How does a binder grip a surface where acidic side chains are interleaved with oily ones? Carboxylates are costly to pull out of water without a partner, while hydrophobic groups need a close fit. This site on a DUF1987 domain-containing protein from Bacteroidota poses both problems, across helices, loops and a short strand.

Target sequence: MDTLIIEGSSKTPKVVFDADKGDLLLEGRSIPENSLEFYIPLMEWLDDYSQEVNTDTIVHMKLEYFNTSSSKCILDFFRKLETISKRGNKISVKWYYEEDDEDMLEAGEDYEAIVGLPFVMVEQEEV

Starting binder, a 123-residue nanobody: QVQLQESGGGLVQAGGSLRLSCTTSGRIDKNTVNSWFRQAPGEEREFVGAISWSGRYADYADSVKGRFTISRDNAKNTFYLQMNSLKTEDTAVYYCAALVREKGPPYKLKRYWGQGTQVTVSS

Structure prediction before any mutation:
């Protein structure tokens, strides 16, 4: 199954979904004009991934910022992963935040509270 | 490249129904997202709805939810907008669009537009 690699931009995160390693990365800013259009291909990739992989999965959420419409799409993305996890695949989320970014930490904790996947909050040092 | 052509626009009475078609050609694959937008005179173009290539994922603007449905027939390279319970405020030029992956990896996302079709809803 193909690796999904999408170039990041000032408005959309970099995407690297590596099925062979079980590493799924979103990195950067998520403020697309239409969040559904950006996130749909990621959801379709997950459907294909769920049918062929039997590997532990780590989701790396390295977002600097995301808007409200992205927040809903991210929840839907986590819900899909939760469904995949119920088939017996081990899936966990690493939620990255910068040392002084309490808002991003709180956002990760909010997702952890409502999504049935294990989260690890990963503090990143400042430059 | 991707080309899109709308059809099926016209005049319809309020409360009526109309079905728009969008025929696509060029490099369309399973990673394509197809969508409908509309623009009323003097207003900005607004999102109406989108559908994934598989048809599994669809969503709509709040103003049309429950009245409009997007569907697709990949064998005909066509997707549709079924508009029910039409209101005068639905009067607009309707555009179909495709969001595709190009030049990769890493891929860039690019949107292509149709030329538009007029829908007029009379009271």
């Amino acid at each position: 199954m193909d690796t999904l690699i999408i170039e990041g931009s000032s408005k959309t995160p970099k995407v690297v979904f590596d099925a062979d390693k079980g590493d799924l990365l979103l990195e950067g800013r998520s403020i697309p004009e239409n969040s559904l259009e950006f996130y749909i291909p990621l959801m379709e990739w997950l459907d294909d991934y769920s049918q062929e992989v039997n590997t532990d999965t780590i989701v790396h959420m390295k977002l600097e910022y995301f808007n409200t419409s992205s927040s809903k799409c991210i929840l839907d993305f986590f819900r899909k992963l939760e469904t995949i996890s119920k088939r017996g695949n081990k899936i966990s989320v690493k939620w990255y935040y910068e040392e002084d970014d309490e808002d991003m930490l709180e956002a990760g904790e909010d997702y952890e509270a409502i999504v049935g996947l294990p989260f690890v909050m990963v503090e990143q040092e400042e430059v | 490249q991707v080309q899109l052509q709308e059809s099926g626009g016209g005049l319809v009475q309020a409360g009526g129904s109309l079905r728009l078609s969008c025929t696509t050609s060029g490099r369309i694959d399973k990673n394509t997202v197809n969508s409908w937008f509309r623009q009323a005179p003097g207003e900005e173009r607004e999102f109406v709805g989108a559908i994934s290539w598989s048809g599994r994922y669809a969503d709509y603007a709040d103003s049309v939810k429950g009245r409009f449905t997007i569907s697709r027939d990949n064998a005909k390279n066509t997707f549709y907008l079924q508009m029910n319970s039409l209101k005068t405020e639905d009067t607009a030029v309707y555009y179909c669009a495709a969001l595709v992956r190009e030049k990769g990896p890493p891929y860039k996302l690019k949107r292509y537009w149709g030329q538009g079709t007029q829908v007029t809803v009379s009271s």

Nothing here is measured: all structures and effects on binding are computed. Numbering runs sequentially along each chain rather than by an antibody scheme. Each variant is built on the running best and compared with it.

## Variant 1: P106W

Pro106, in the binder's CDR3 loop, rests against target Glu7. What would you expect from P106W?

Result: Expect roughly unchanged binding, so proline stays. Tryptophan also rests on Glu7, while binder Pro105 loses its packing and Tyr107 its backbone hydrogen bond with target Ile5. The larger ring seems to bring no net benefit.

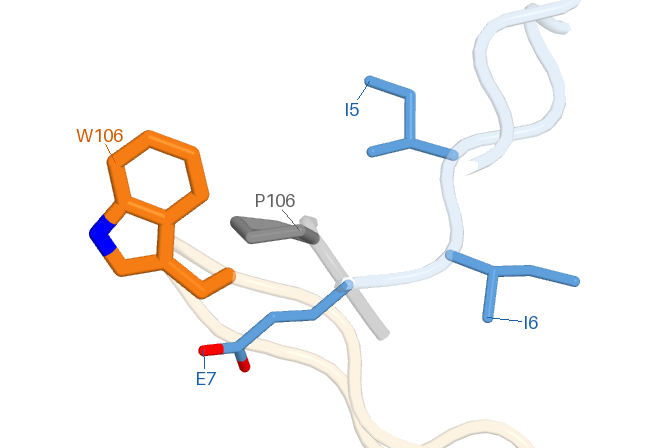
P106W near target Ile5, Ile6 and Glu7, with the old side chain gray, the new one orange and target residues blue. Throughout, dashed lines are the polar contacts of just the one model drawn; some don't hold up in repeat predictions, and the text doesn't count them.

## Variant 2: S54G

Binder Ser54, in CDR2, hydrogen-bonds to Glu44 on a target helix. How does S54G affect the bound state?

Result: It is predicted to be destabilised, and no reliable pose emerges. Glycine removes the hydroxyl and loosens the backbone, either of which could be responsible.

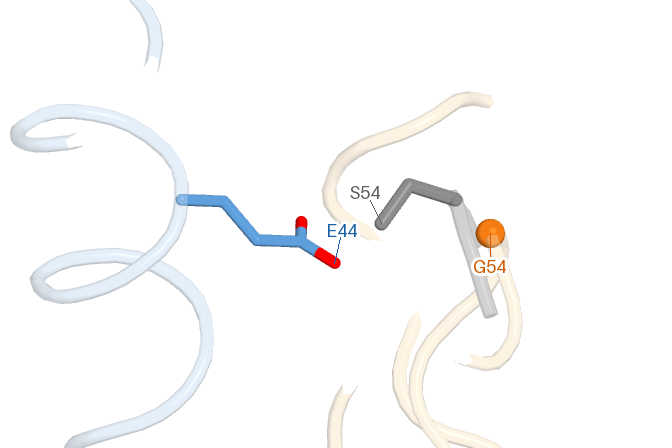
S54G beside target Glu44.

## Variant 3: Y107L and K108R

In CDR3, the backbone of Tyr107 hydrogen-bonds to that of target Ile5 and Glu7, while Lys108 lies against Glu7. Do Y107L and K108R together weaken or strengthen the association?

Result: They weaken it, by prediction, leaving the pose uncertain. New side chains may disturb the backbone pairing, but neither mutation can be blamed individually.

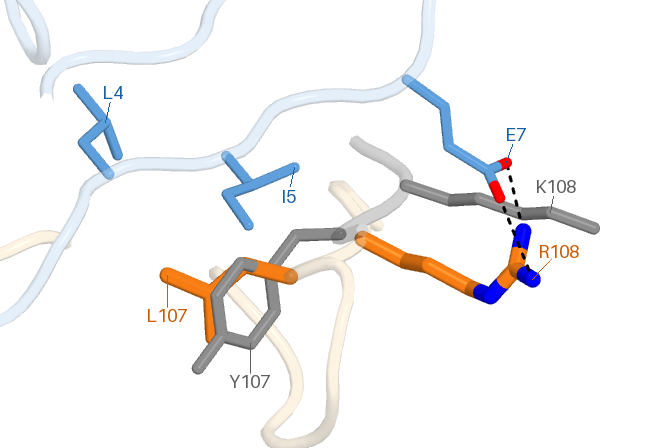
Y107L and K108R near target Leu4, Ile5 and Glu7.

## Variant 4: R111D

Binder Arg111, in CDR3, forms a salt bridge with target Glu37. Does R111D help or hurt?

Result: It hurts predicted binding, and the binder cannot be placed with confidence. Aspartate would put negative charge beside a glutamate, probably turning attraction into repulsion.

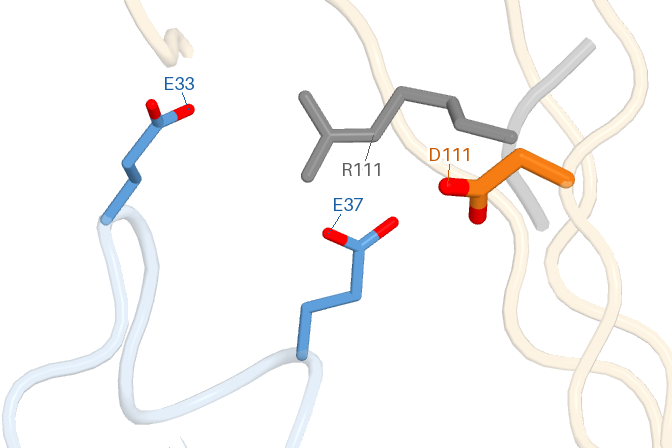
R111D near target Glu33 and Glu37.

## Variant 5: N31R

Binder Asn31, in CDR1, only grazes target Pro41. What consequence does N31R have for binding?

Result: Predicted binding becomes stronger, making this the running best. Arg31 forms salt bridges with target Asp2 and Asp48 and lies against Leu4 and Trp45. Arginine's long, charged side chain seems well matched to this mixed patch. Binder Pro105 loses its packing and Tyr107 its backbone bond with target Ile5, apparently an affordable cost.

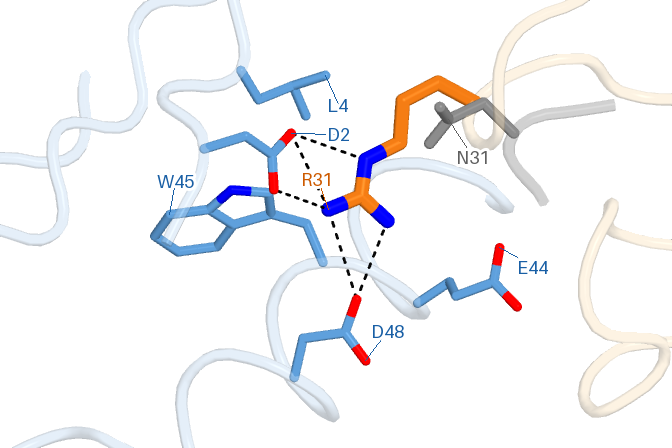
N31R among target Asp2, Leu4, Glu44, Trp45 and Asp48.

## Variant 6: V33H

Binder Val33, in CDR1, nestles against target Glu37, Ile40 and Pro41. How does V33H affect the thermodynamic favourability of binding?

Result: Computed favourability drops sharply, with no dependable pose. Histidine is probably too bulky and polar for a spot where compact valine meets the helix.

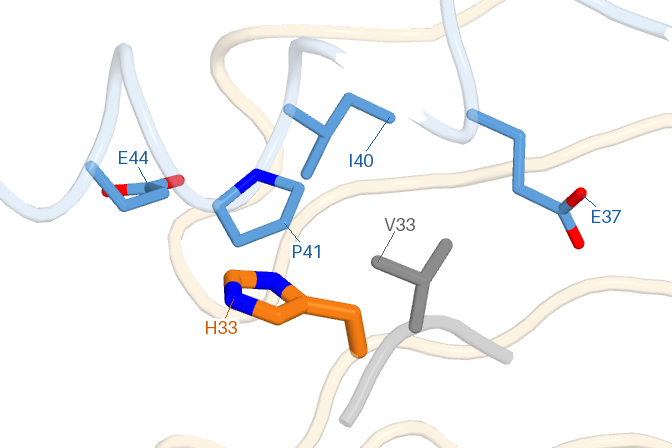
V33H near target Glu37, Ile40, Pro41 and Glu44.

## Variant 7: D59Y

Binder Asp59, in CDR2, touches target Leu36. What would you expect from D59Y?

Result: Expect much stronger binding; this becomes the running best. Tyr59 covers target Leu36 and Ile40, and an aromatic ring likely suits these oily residues better than a carboxylate does. The gain comes despite a lost salt bridge between binder Arg56 and target Glu44.

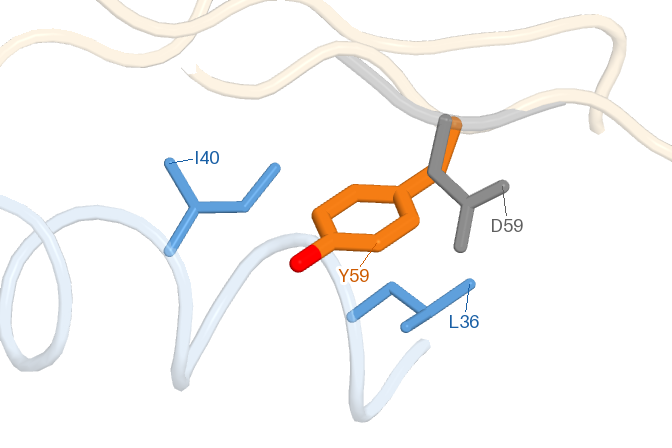
D59Y beside target Leu36 and Ile40.

## Variant 8: A58K and K103W

Neither Ala58 in CDR2 nor Lys103 in CDR3 makes lasting contact with the target. How would you characterise the impact of A58K with K103W on the bound state?

Result: The modelled bound state is stabilised, and both mutations join the running best. Neither new residue touches the target consistently, so the contacts do not explain the gain, and neither mutation can claim it alone.

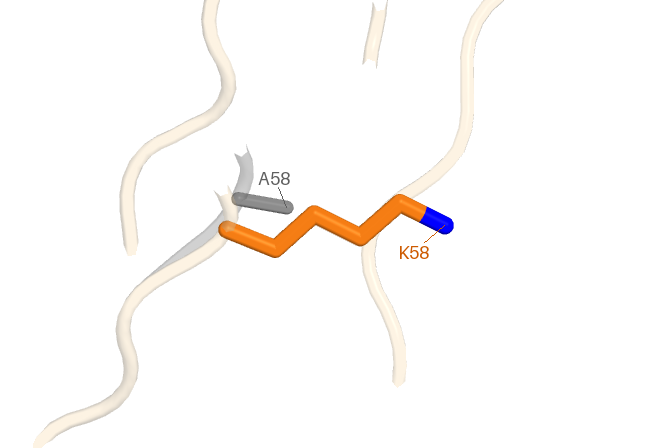
A58K, with no target residue close enough to draw.

## Variant 9: K110E

Binder Lys110, in CDR3, has no regular partner on the target. Does K110E weaken or strengthen the association?

Result: It does neither appreciably in the prediction, so lysine stays. Glu110 also finds no partner, which may be why the charge reversal is tolerated, although binder Lys108 loses contact with target Glu7.

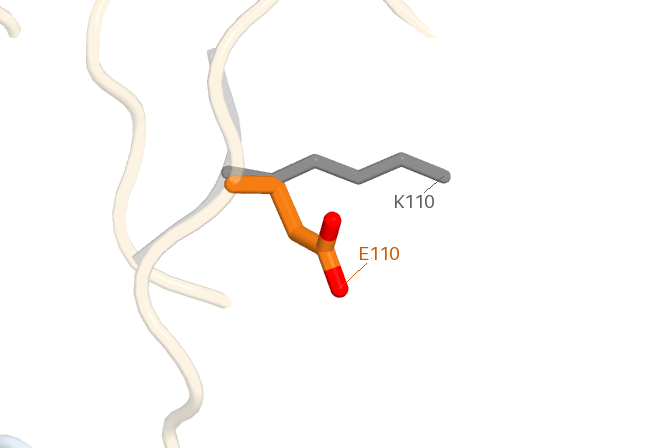
K110E, with no target residue near enough to show.

## Variant 10: R101Y and P106L

In CDR3, Arg101 lies against target Leu4 and Ile6, and Pro106 against Glu7. Does R101Y with P106L help or hurt?

Result: It hurts predicted binding badly. Tyr101 keeps the same partners, Leu106 only brushes Glu7, and binder Trp53 gains a backbone hydrogen bond to target Glu44. Losing arginine's charge near an acidic surface, or proline's rigidity, could be the cause.

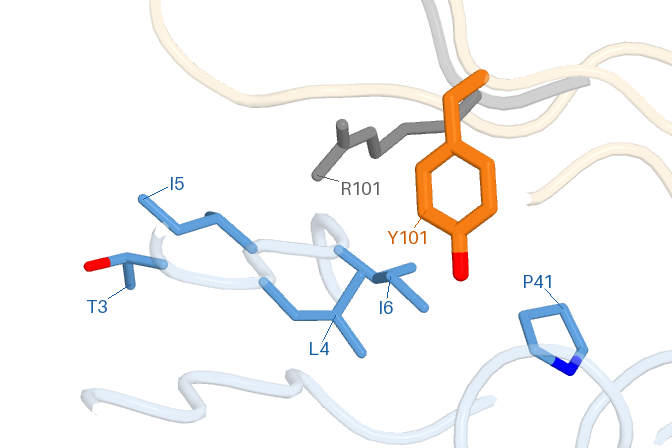
R101Y near target Thr3, Leu4, Ile5, Ile6 and Pro41.

## Variant 11: G55S

Binder Gly55, in CDR2, makes only glancing contact with target Glu44. What consequence does G55S have?

Result: Essentially none is predicted, and glycine stays. Serine is just as peripheral to Glu44, so its hydroxyl seems to add little.

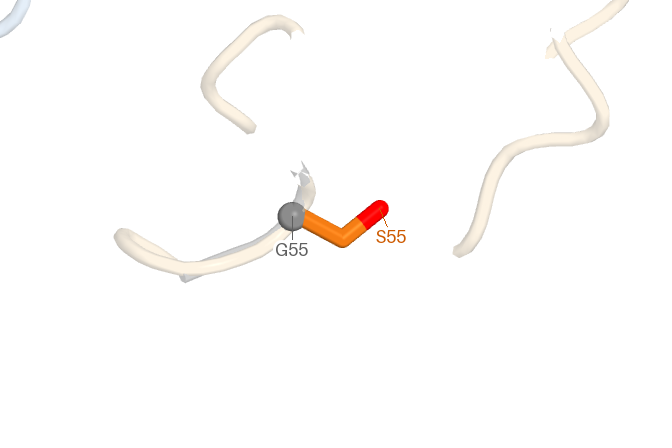
G55S, with no target residue close enough to draw.

## Variant 12: K30S and R101Y

Binder Lys30, in CDR1, forms a salt bridge with target Asp48, while Arg101 contacts target Leu4 and Ile6. How do K30S and R101Y affect the favourability of binding?

Result: Computed favourability falls steeply. Ser30 has no stable contact, binder Arg31 loses target Trp45 and Asp48, and binder Phe47 loses Glu37. Tyr101 adds contact with target Pro41, and Tyr107 regains its backbone bond to Ile5. The lost salt bridges plausibly outweigh these gains, though the mutations' effects cannot be separated.

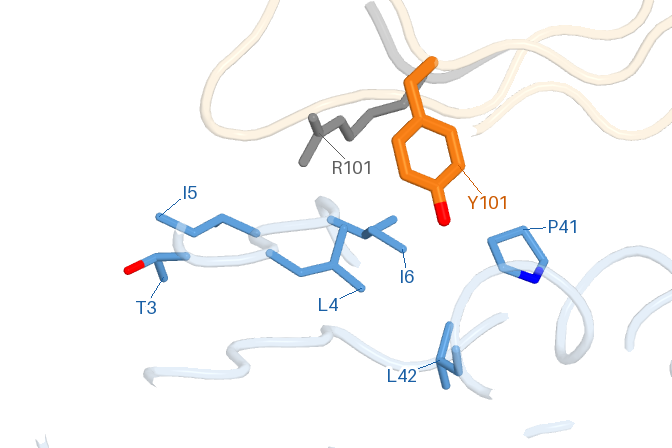
R101Y with target Leu4, Ile6, Pro41 and their neighbours.

## Variant 13: P105Q

In the running best, CDR3's Pro105 has no persistent target contact. What would you expect from P105Q?

Result: Expect weaker binding. Gln105 finds no partner either, and neighbouring Pro106 loses contact with target Glu7. Proline may work indirectly here, holding the loop in shape.

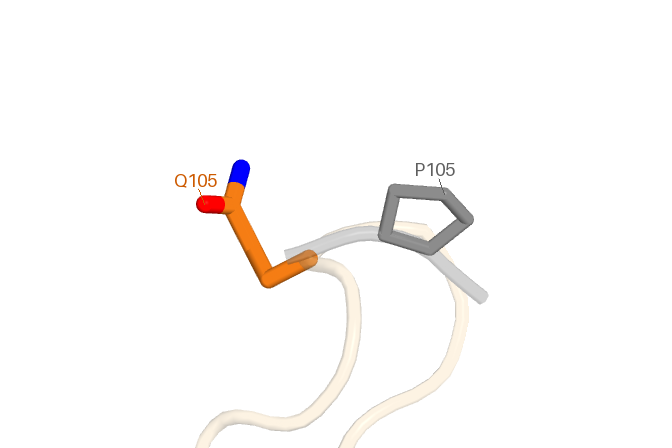
P105Q, with the old binder laid onto the new pose and no target residue close enough to draw.

## Variant 14: R111G

Binder Arg111 still pairs with target Glu37. What is the impact of R111G on the bound state?

Result: It is strongly destabilised in the prediction, with no trustworthy pose. Glycine introduces no repelling charge, so simply losing the salt bridge may be costly, perhaps along with added flexibility.

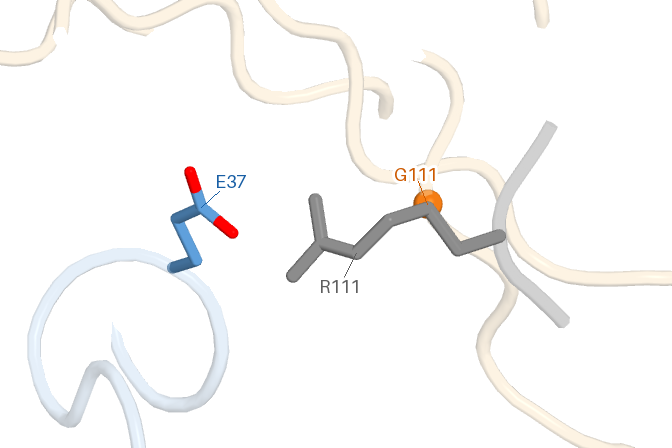
R111G beside target Glu37.

## Variant 15: L109Q

Binder Leu109, in CDR3, sits against Ile6 on the target's strand and Phe38 on its helix. Does L109Q weaken or strengthen the association?

Result: It greatly weakens the modelled association. Gln109 keeps Ile6 but loses Phe38, suggesting that a polar amide fits this hydrophobic patch poorly.

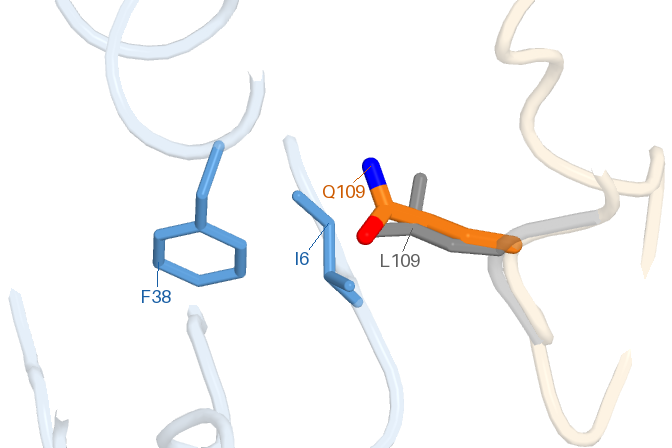
L109Q beside target Ile6 and Phe38.

## Variant 16: R101Y and R111H

Binder Arg101 leans on target Leu4 and Ile6, and Arg111 bridges to target Glu37. Does R101Y with R111H help or hurt?

Result: It severely hurts predicted binding. His111 touches and hydrogen-bonds to Glu37, but the salt bridge is gone. Tyr101 adds target Pro41, binder Pro105 and Tyr107 regain their Ile5 interactions, Phe47 trades target Glu37 for Leu36, and Arg31 loses target Trp45 and Asp48. Lost charge pairing is a likely cause, though neither mutation is isolated.

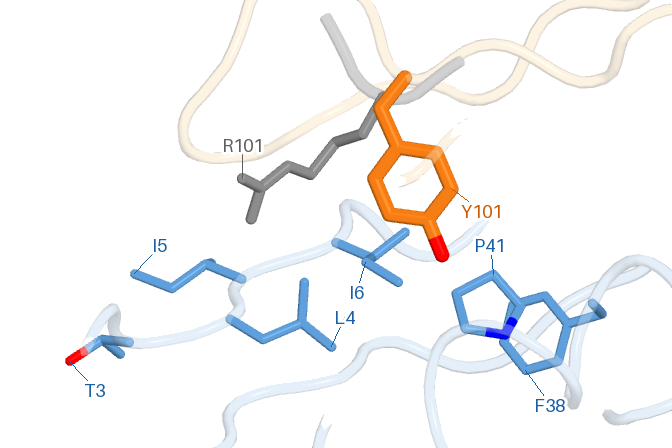
R101Y near target Leu4, Ile6, Phe38 and Pro41.

## What this target wants

The overall best carries N31R, A58K, D59Y and K103W. It is predicted to bind far better than the start, with a confidently modelled interface.

Final sequence: QVQLQESGGGLVQAGGSLRLSCTTSGRIDKRTVNSWFRQAPGEEREFVGAISWSGRYKYYADSVKGRFTISRDNAKNTFYLQMNSLKTEDTAVYYCAALVREWGPPYKLKRYWGQGTQVTVSS

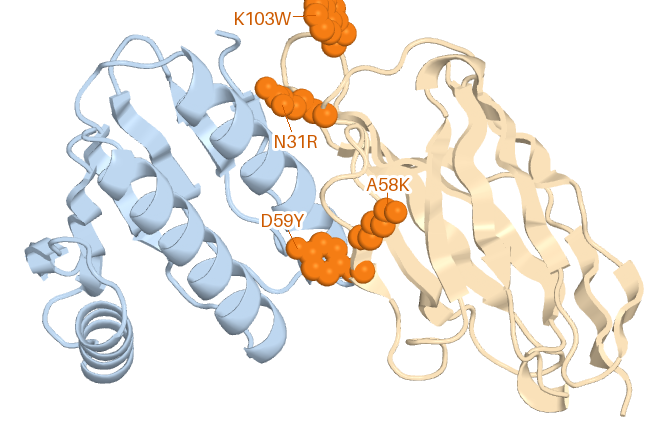
The final complex, with the target pale blue, the binder pale orange and side chains that differ from the start as orange spheres.

The predictions favour positive charge placed where it reaches the target's acids: binder Arg31 at Asp2 and Asp48, and Arg111 at Glu37. They also favour a small hydrogen-bonding residue, Ser54, at target Glu44. Binder Lys30, Arg56 and Tyr57 extend this polar network in the model, though none is tested alone.

Hydrophobic patches appear to want matching shapes: compact Val33 against the helix, aromatic Tyr59 over target Leu36 and Ile40, and Leu109 against Ile6 and Phe38. In CDR3, the predictions favour keeping Pro105 and the Tyr107–Lys108 segment beside target Glu7. Binder Lys58 and Trp103 help as a pair, for unexplained reasons.

They argue against histidine's bulk at binder position 33, a polar side chain at 109, glycine at 54 and losing arginine at 111. Every variant containing R101Y also fares far worse, although that mutation never appears on its own.